Fitting an antibody Fv to an HxlR-type helix-turn-helix protein

We begin with a glutamine. It sits where a loop of the target turns into a helix, and its amide side chain can both give and accept hydrogen bonds. The target is an HTH hxlR-type domain-containing protein from Flavobacterium, and the binder is an antibody Fv. Nobody has measured binding here: every structure and every effect we discuss is a computed prediction.

Here is the target: MKIKTQDNFPQNNPETSDAVANKNDIIPIMDALYVINGKWRIPIMITLMEGSKRFGEIQKEIDKITSKVLAHELKEMELNSFVEKKTCDESPLRAEYTLTQYSLLLEPVLSSLRDFGILHRKKIREQAV

And here is the starting Fv: VH: EVQLVQSGPELKKPGASVKVSCKASGYTLTDYPINWVRQAPGQGLEWMGWIITLVAKPTYADDFKGRFVFSLDTSVSTAYLQISSLKAEDTAVYYCERILPYSNWGQGTLVTVSS VL: DIQVTQSPSSLSASVGDRVTITCITSTDVRKALNWYQQKPGKVPKLLISGASNLQPGVPSRFSGSGSGTDFTLTISSLQPEDVATYYCLQKRYRPRTFGQGTKVEIK

Modelled complex:
């Protein structure tokens, strides 16, 4: 079997050639998905959107997350600059976690995902009836 | 230590423009976002929007899209609110607030719009 | 926009009284609600973040509770320095929206 380059291939079709030719969008989209992907990252982000919280408070808000998994996720999020650990001056030294300014850049992404998820859930419910 | 010092009161005619400054000290302006909050005389607080100072990206509440512009000049550690085509209903105190890690408020800037 | 309704709009109480201010949101905001104090002629001050998290330097007589749509700020024993207007702010949805305020005075 042989594959040949064809001189007759349609080129410069603005509806298809630019979309197909621009594979550079895949890598940055996959990088963004890596940041938000996983069972726990979005739940942790949403929990911290309410304000800073201690480790145990985060764990209580997220059903069935273990201390080991939460510690791992918070560490990864801290290394990626999505979460920071701070000390409360009002009481004995205790650590709290808060979202960084960097993680606020994800808000439009999360809003778009929510909006699509709402529409998709409505579509699925209507099909199942 | 953290301070947000705003520019002084402004008296303007309808149709004019104003630029309120909010100078940050005690921290790096681009480390934390800045809220803008309005309070008309005798009225409550109104969230206008914020600017993510890391990338100078503003977000506006719907009532403040158009004539209201948030901006930064990092060389002088200052956030700005510009209001164009001023109307009488723009008469208010305008506050800047740093939200993270703790809430710190500027002293407010009274903008009065009258003919 | 999310409607945020405070009640009462004003109240007058004696020193030592327990004061309760209610904030009701038009949709579920979970615990994404702040409480602010604005003393006469002063700038606003954040008292409580995330429905119940007391901010540094805020007296322990202040507390917040609630989740979903119904929230309460409580002053367990009103003091003269607590004369102020109190605002709640929902921060789950954009735009963030303040309640209309509750003015607290001493009899």
């Amino acid at each position: 079997m042989k594959i040949k380059t064809q001189d007759n291939f349609p080129q410069n079709n603005p509806e298809t050639s630019d979309a197909v030719a621009n594979k550079n969008d895949i890598i940055p989209i996959m990088d963004a998905l890596y940041v938000i992907n996983g069972k726990w990252r979005i739940p942790i982000m949403i929990t911290l959107m309410e304000g800073s919280k201690r480790f145990g408070e985060i764990q209580k808000e997220i059903d069935k997350i273990t201390s080991k998994v939460l510690a791992h996720e918070l560490k990864e999020m801290e290394l990626n600059s999505f979460v920071e650990k701070k000390t409360c001056d009002e009481s004995p030294l205790r650590a709290e976690y808060t979202l960084t300014q960097y993680s606020l850049l994800l808000e439009p992404v999360l809003s778009s995902l929510r909006d699509f998820g709402i529409l998709h859930r409505k579509k699925i419910r209507e099909q199942a009836v | 230590e953290v301070q947000l010092v705003q520019s002084g009161p402004e008296l303007k005619k309808p149709g004019a423009s104003v630029k309120v400054s909010c100078k940050a000290s005690g921290y790096t302006l681009t480390d934390y976002p800045i809220n803008w909050v309005r309070q008309a005389p005798g009225q409550g607080l109104e969230w206008m929007g914020w600017i993510i100072t890391l990338v100078a990206k503003p977000t506006y509440a719907d009532d403040f899209k158009g004539r209201f512009v948030f901006s930064l000049d990092t060389s002088v550690s200052t956030a700005y609110l510009q209001i164009s085509s001023l109307k009488a209903e723009d008469t208010a105190v305008y506050y800047c607030e740093r939200i993270l890690p703790y809430s710190n408020w500027g002293q407010g800037t009274l903008v009065t719009v009258s003919s | 926009d999310i409607q945020v309704t405070q009640s009462p709009s004003s109240l007058s109480a004696s020193v030592g009284d327990r004061v309760t201010i209610t904030c009701i949101t038009s949709t579920d905001v979970r615990k994404a609600l702040n409480w602010y104090q604005q003393k006469p002629g002063k700038v606003p001050k954040l008292l409580i973040s995330g429905a119940s998290n007391l901010q540094p330097g805020v007296p322990s007589r202040f507390s917040g509770s609630g989740s979903g749509t119904d929230f309460t700020l409580t002053i367990s024993s009103l003091q003269p320095e607590d004369v102020a207007t109190y605002y709640c702010l929902q921060k789950r949805y954009r735009p963030r929206t303040f309640g209309q305020g509750t003015k607290v005075e001493i009899k």

Heavy-chain residues carry the prefix H:, light-chain residues carry L:, and target residues have no prefix. Numbering runs sequentially along each chain and follows no antibody scheme.

Our glutamine is Q101. In the starting model, CDR-H1 and CDR-H2 surround it with hydrogen bonds, while H:W50 and H:I52 cover the neighbouring leucines, L104 and L105, between them. The light chain gathers around E50, and L:R94 forms a salt bridge with E107. Each variant is made from the best design so far and compared with it. We call that design the reference.

1. We evaluate L:Y93V, which is predicted neither to help nor to hurt binding. This CDR-L3 tyrosine has no lasting contact with the target, and the valine has none either. Exchanging an aromatic ring for a small branched side chain probably matters little because, in this design, the interface does not lean on it. The starting Fv remains the reference.

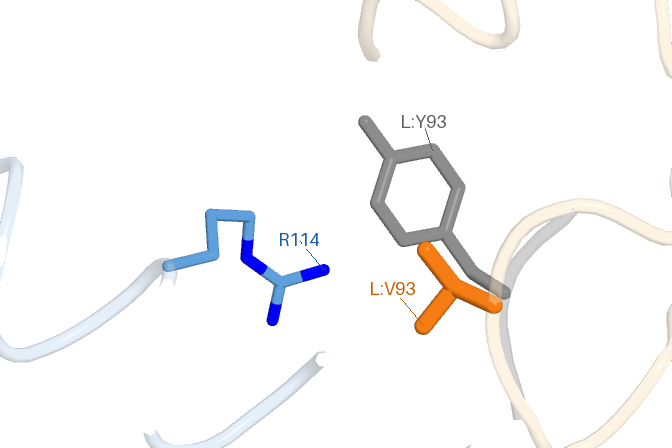
L:Y93V is shown with target residue R114, with the old side chain in gray, the new one in orange and the target's residues in blue. Here and below, any dashes link polar atoms that lie close in one sampled model; the discussion ignores those that don't recur across predictions.

2. The predicted outcome of H:L100G for engagement of the target is a loss. The leucine, in CDR-H3, only grazes the stretch from T98 to Q101, yet with glycine the model cannot place the Fv with confidence. Glycine removes the side chain and frees the backbone, so we may infer that the leucine fills useful space or steadies its loop. We keep it.

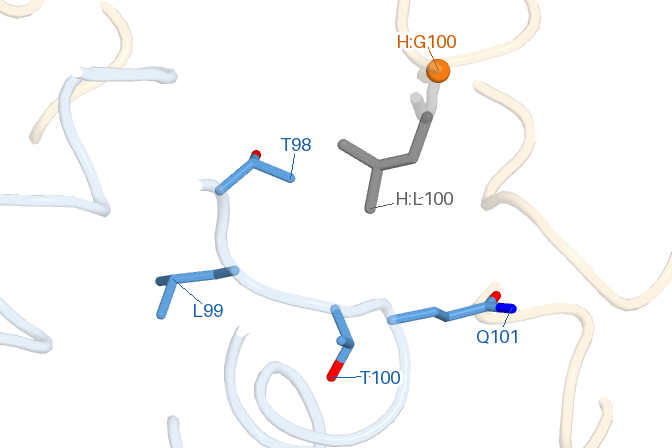
H:L100G is shown beside target residues T98, L99, T100 and Q101.

3. Next come H:D31N and L:R94L together, and predicted binding improves. In CDR-H1, the asparagine keeps the backbone hydrogen bond that the aspartate made to Q101. In CDR-L3, the arginine's salt bridge to E107 gives way to a leucine lying against the same glutamate, whose carbon stem offers some nonpolar surface. Other contacts appear as well: H:P33 with L104, L:R30 with I46, and L:Y93 with R114. Broader packing may outweigh the lost charge pair, but this variant alone cannot divide the credit. Both replacements enter the reference.

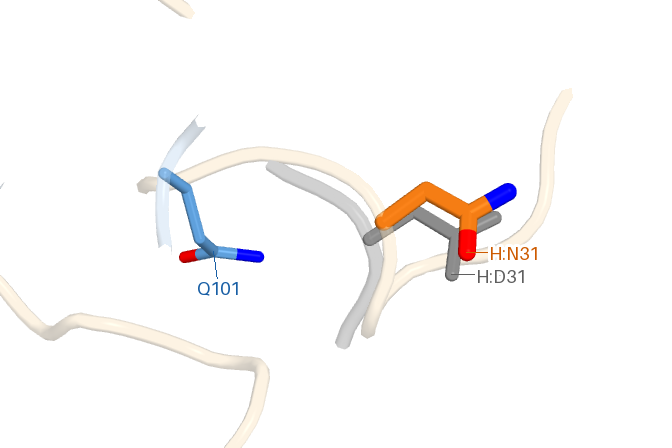
H:D31N is shown with target residue Q101.

4. With H:P33H, the Fv is expected to bind the target more loosely. The CDR-H1 proline rests against both Q101 and L104, whereas the histidine keeps only L104, and H:P101 loses touch with K86. There are gains elsewhere, with H:K57 meeting L105, L:L94 meeting P108 and L:R96 forming a salt bridge to E107, but they do not compensate. A plausible reading is that the imidazole ring is too bulky to sit well beside Q101. The proline stays.

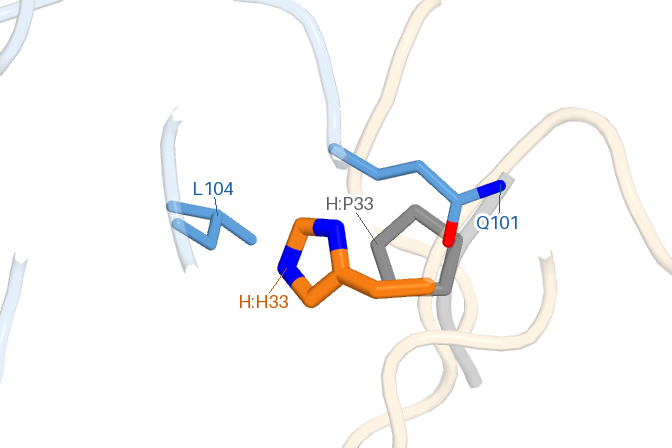
H:P33H is shown with target residues Q101 and L104.

5. We test H:L100K with L:N53S, a pair that hurts binding in the prediction. In the reference, the CDR-H3 leucine lies against Q101 and the CDR-L2 asparagine just brushes S52. The variant has no reliable docked arrangement, so we have no new contacts to read. Lysine could be putting a charge where a nonpolar side chain fits better, but the serine may share the blame. Neither is kept.

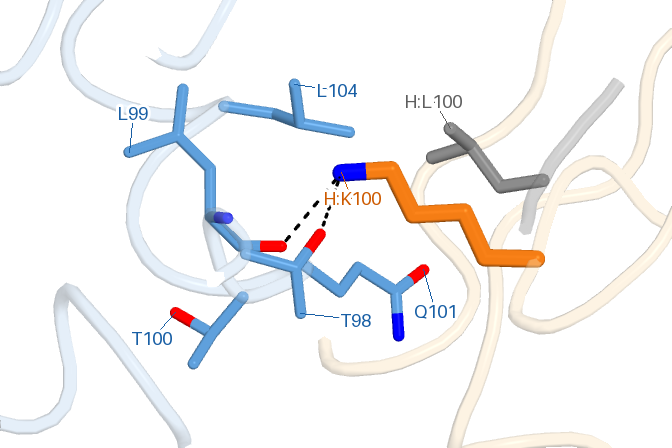
H:L100K is shown near target residues T98 to Q101 and L104.

6. For H:L100F on its own, the computed outcome is a large loss. The leucine's contact with Q101 gives way to a complex too uncertain to describe. Phenylalanine is hydrophobic too, so nonpolar character does not seem to be enough. Taken with the glycine result, this suggests that the position needs leucine's size and branched shape, and cannot take a broad, flat ring. The reference is unchanged.

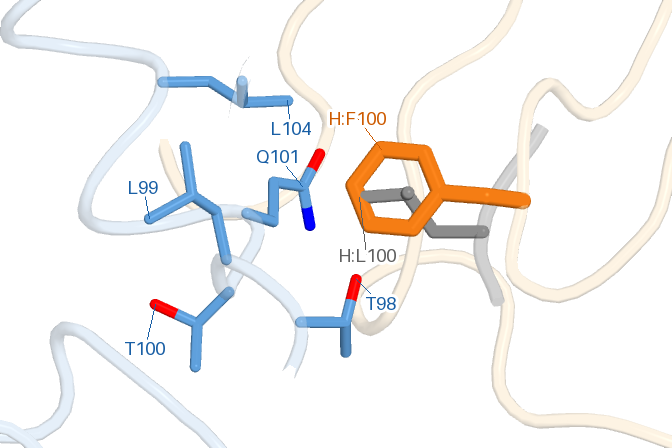
H:L100F is shown near target residues T98 to Q101 and L104.

7. Now we consider H:L54F with H:Y102H, and modelled binding worsens. The CDR-H2 leucine lies against the target's Q101 and Y102, while H:Y102, in CDR-H3, makes no persistent contact. After the two replacements, the model settles on no dependable placement. The phenylalanine might crowd the start of the target helix, or the histidine might disturb CDR-H3, and we cannot separate the two. Both are dropped.

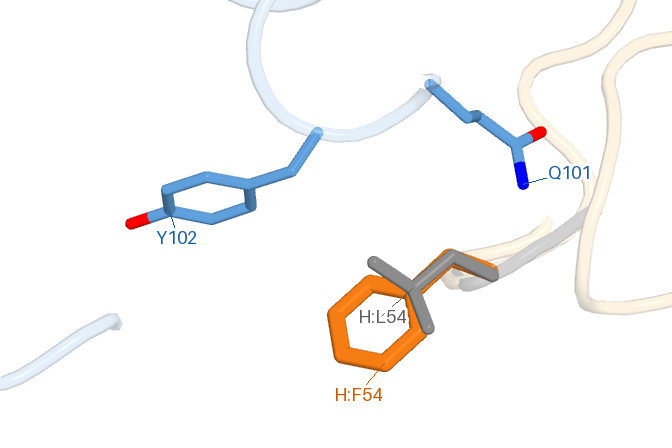
H:L54F is shown with target residues Q101 and Y102.

8. As for L:G50N, this binder is predicted to hold the target far more loosely. The CDR-L2 glycine makes a backbone-to-backbone hydrogen bond with E50, and with asparagine there is no trustworthy model of the complex. Such a bond requires the two main chains to approach closely. Glycine probably allows that because it has no side chain and can adopt backbone angles that strain most other residues. We retain it.

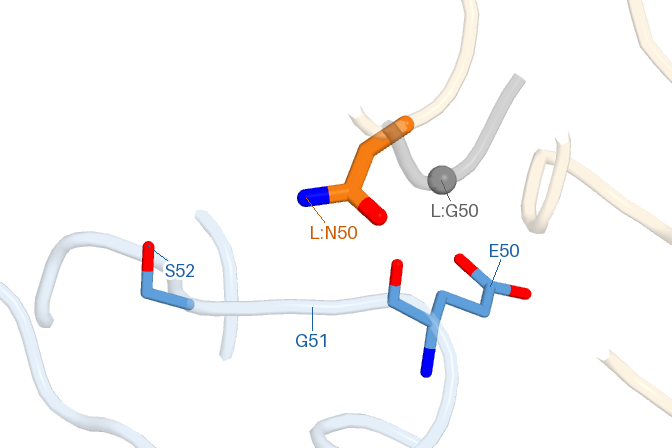
L:G50N is shown beside target residues E50, G51 and S52.

9. We evaluate H:P33A, which is predicted to help binding by a wide margin. The proline's packing against Q101 and L104 is exchanged for a backbone hydrogen bond to Q101. Around it, H:W50 reaches E107, H:K57 reaches L105 and H:L100 reaches L99, while contacts lapse between H:L54 and Y102, H:P101 and K86, and L:R30 and I46. Proline has no backbone NH to donate, and alanine supplies one. So does histidine, which made no such bond, so the likely requirement is a free NH together with a small side chain. This variant becomes the reference.

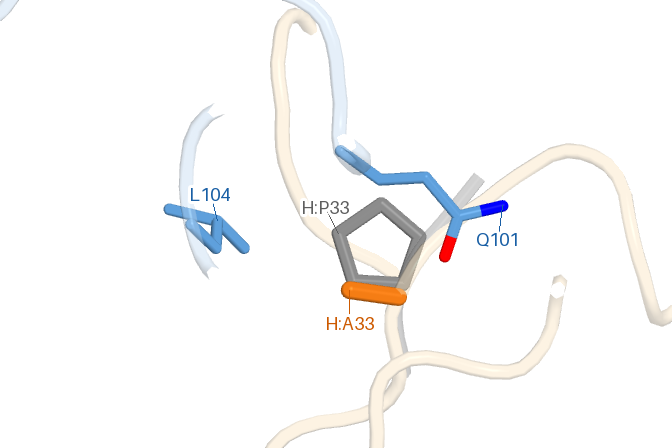
H:P33A is shown with target residues Q101 and L104.

10. The outcome of H:N31D combined with H:L100F is a large loss in predicted engagement. The aspartate preserves the backbone hydrogen bond to Q101. The leucine, however, has been touching L99, T100 and L104, and the phenylalanine holds on to L104 alone. L:R30 also moves away from the like charge of K53, which is not enough to rescue the variant. Suspicion falls on the phenylalanine, given its showing in variant 6, although two residues change here. We keep neither.

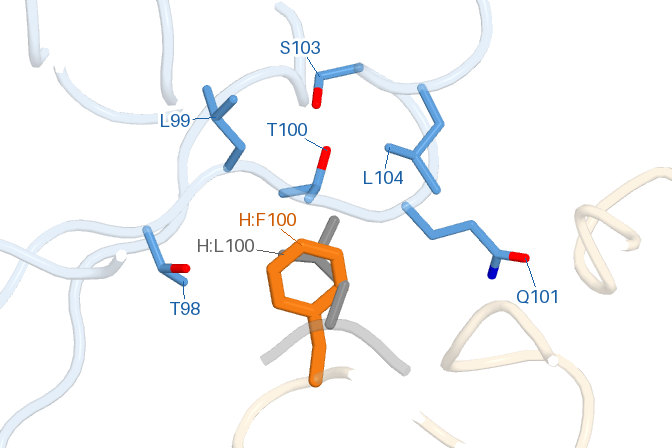
H:L100F is shown with target residues T98 to Q101, S103 and L104.

11. Our next replacement is H:I52D, and computed binding worsens sharply. This CDR-H2 isoleucine nestles against Q101, L104 and L105, and with aspartate the model finds no convincing way to seat the Fv. A carboxylate pressed against leucines would give up its water with no positive partner in return, which is a likely reason for the loss. The isoleucine stays.

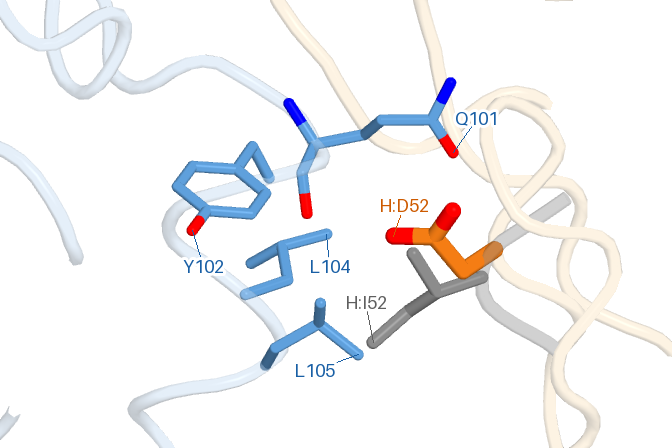
H:I52D is shown with target residues Q101, Y102, L104 and L105.

12. With H:N31D alone, the Fv is expected to bind about as well as the reference. Both residues hydrogen-bond to Q101 through the backbone, which may be why amide and acid serve equally. This helps us read the earlier pairs. It points to H:L100F as the cause of the loss in variant 10, and it suggests that L:R94L drove the gain in variant 3, though the background has changed since then. We stay with asparagine.

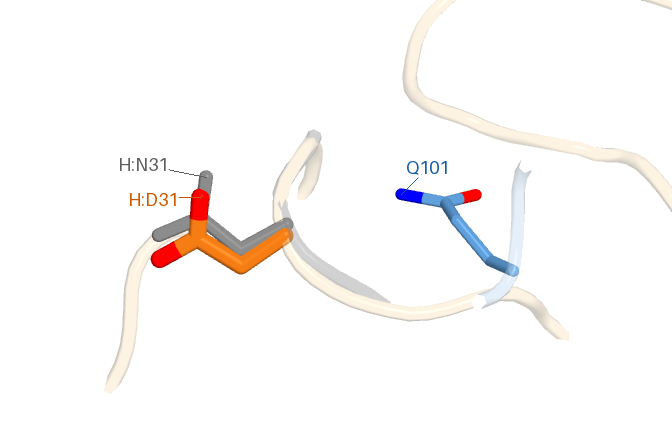
H:N31D is shown with target residue Q101.

13. We test H:Y32F, which leaves predicted binding about where it is. The CDR-H1 tyrosine only skims Q101, and the phenylalanine does the same. This replacement keeps the ring and removes the hydroxyl, so the hydroxyl appears to contribute little. The reference keeps its tyrosine.

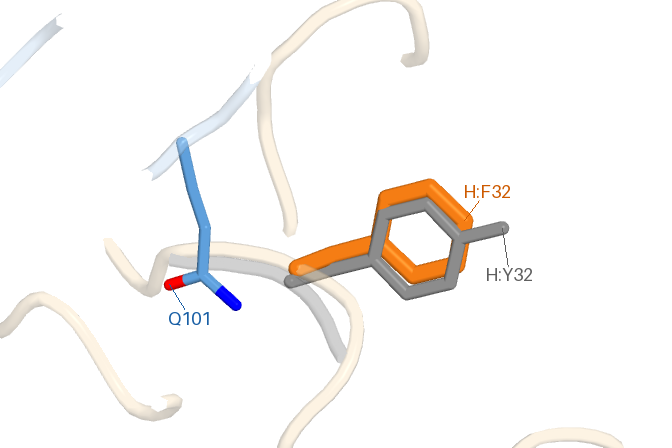
H:Y32F is shown with target residue Q101.

14. For H:I99R, the modelled effect on engagement is a large loss. The CDR-H3 isoleucine has only a glancing contact with L104, and the arginine has no stable contact at all. The damage shows next door, where H:L100 loses both L99 and L104. Once again L:R30 moves away from K53 without saving the design. We can infer that the isoleucine helps position its neighbour, and that a long, charged side chain upsets the arrangement. The arginine is set aside.

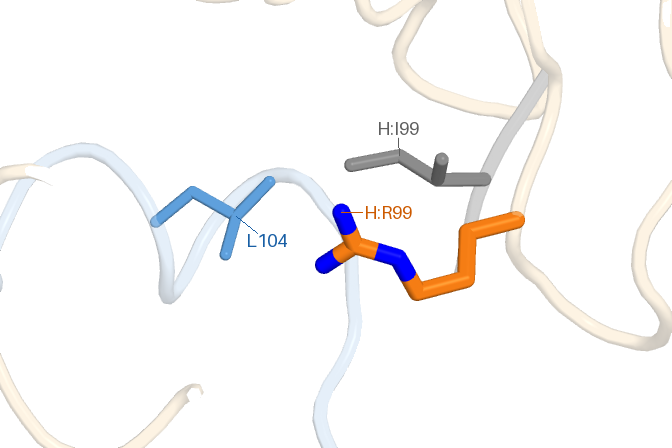
H:I99R is shown with target residue L104.

15. We turn to L:G50L, and predicted binding worsens greatly. In place of the glycine's main-chain hydrogen bond to E50, we get a complex the model cannot resolve with any assurance. Polar asparagine and nonpolar leucine have now fared alike, which suggests that the difficulty is room or backbone shape, whatever the polarity. The glycine remains.

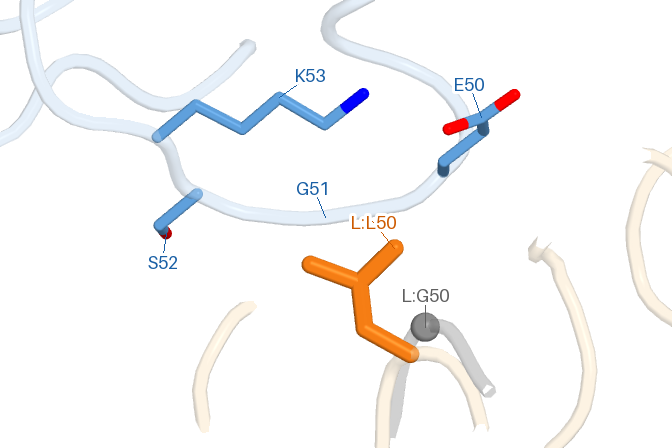
L:G50L is shown beside target residues E50, G51, S52 and K53.

16. With H:L54E, the Fv is predicted to bind the target more tightly. In the reference, this CDR-H2 leucine makes a backbone hydrogen bond to Q101 and has already lost its packing against Y102. The glutamate only brushes those two residues and forms no salt bridge, so the contacts do not explain the gain. Perhaps a position at the rim suits a side chain that is comfortable in water, but that is a conjecture. The replacement is carried forward.

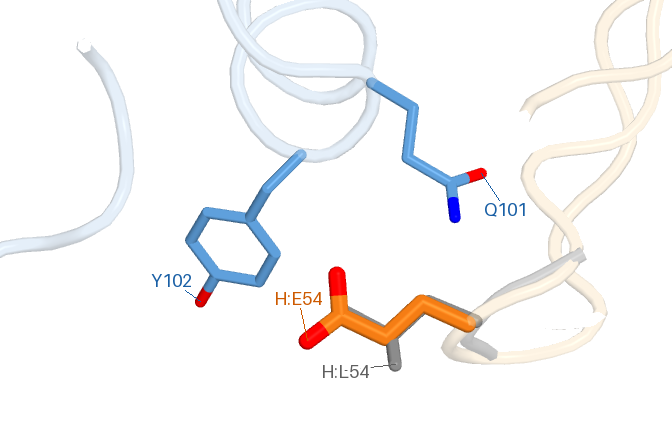
H:L54E is shown with target residues Q101 and Y102.

That last variant is the best design overall. It carries H:D31N, H:P33A, H:L54E and L:R94L, is predicted to bind far better than the starting Fv, and has a confidently modelled interface.

Here is its sequence: VH: EVQLVQSGPELKKPGASVKVSCKASGYTLTNYAINWVRQAPGQGLEWMGWIITEVAKPTYADDFKGRFVFSLDTSVSTAYLQISSLKAEDTAVYYCERILPYSNWGQGTLVTVSS VL: DIQVTQSPSSLSASVGDRVTITCITSTDVRKALNWYQQKPGKVPKLLISGASNLQPGVPSRFSGSGSGTDFTLTISSLQPEDVATYYCLQKRYLPRTFGQGTKVEIK

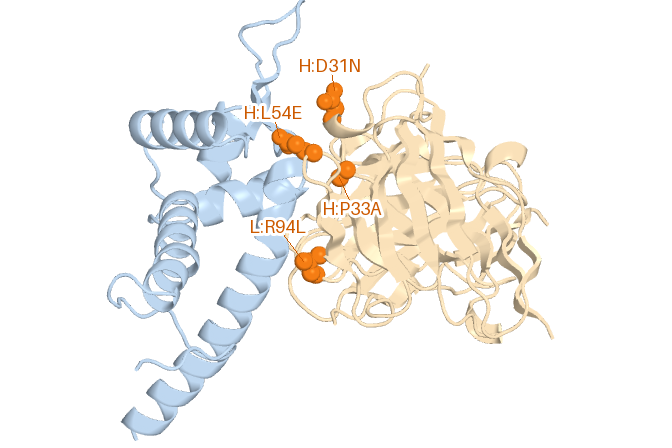
The whole final complex is shown with the target in pale blue, the binder in pale orange and the side chains that differ from the start as orange spheres.

So what does this target want from a binder? At Q101, the predictions favor a cradle of backbone hydrogen bonds from H:T30, H:N31, H:A33 and H:T53, helped by the side chain of H:T53. Small alanine is preferred to proline or histidine at H:33, while H:31 accepts an amide or an acid and H:32 accepts tyrosine or phenylalanine. Over L104 and L105, they favor nonpolar cover from H:W50 and H:I52, joined by H:V55 and the stem of H:K57. Leucine is the best residue tried at H:100, where it spans L99, T100 and L104 with the apparent support of H:I99. Glutamate is favored at H:54, for reasons that remain unclear.

On the light-chain side, the predictions favor glycine at L:50 against the backbone of E50, with L:R30, L:K31 and L:K91 gathered around that glutamate and L:R30 also pairing with E61. In the final model, L:L94 lies against E107 and P108 while L:R96 supplies the salt bridge to E107. What the predictions tell us to avoid is aspartate at H:52, arginine at H:99, glycine or an aromatic ring at H:100, and a bulky side chain at H:33 or L:50.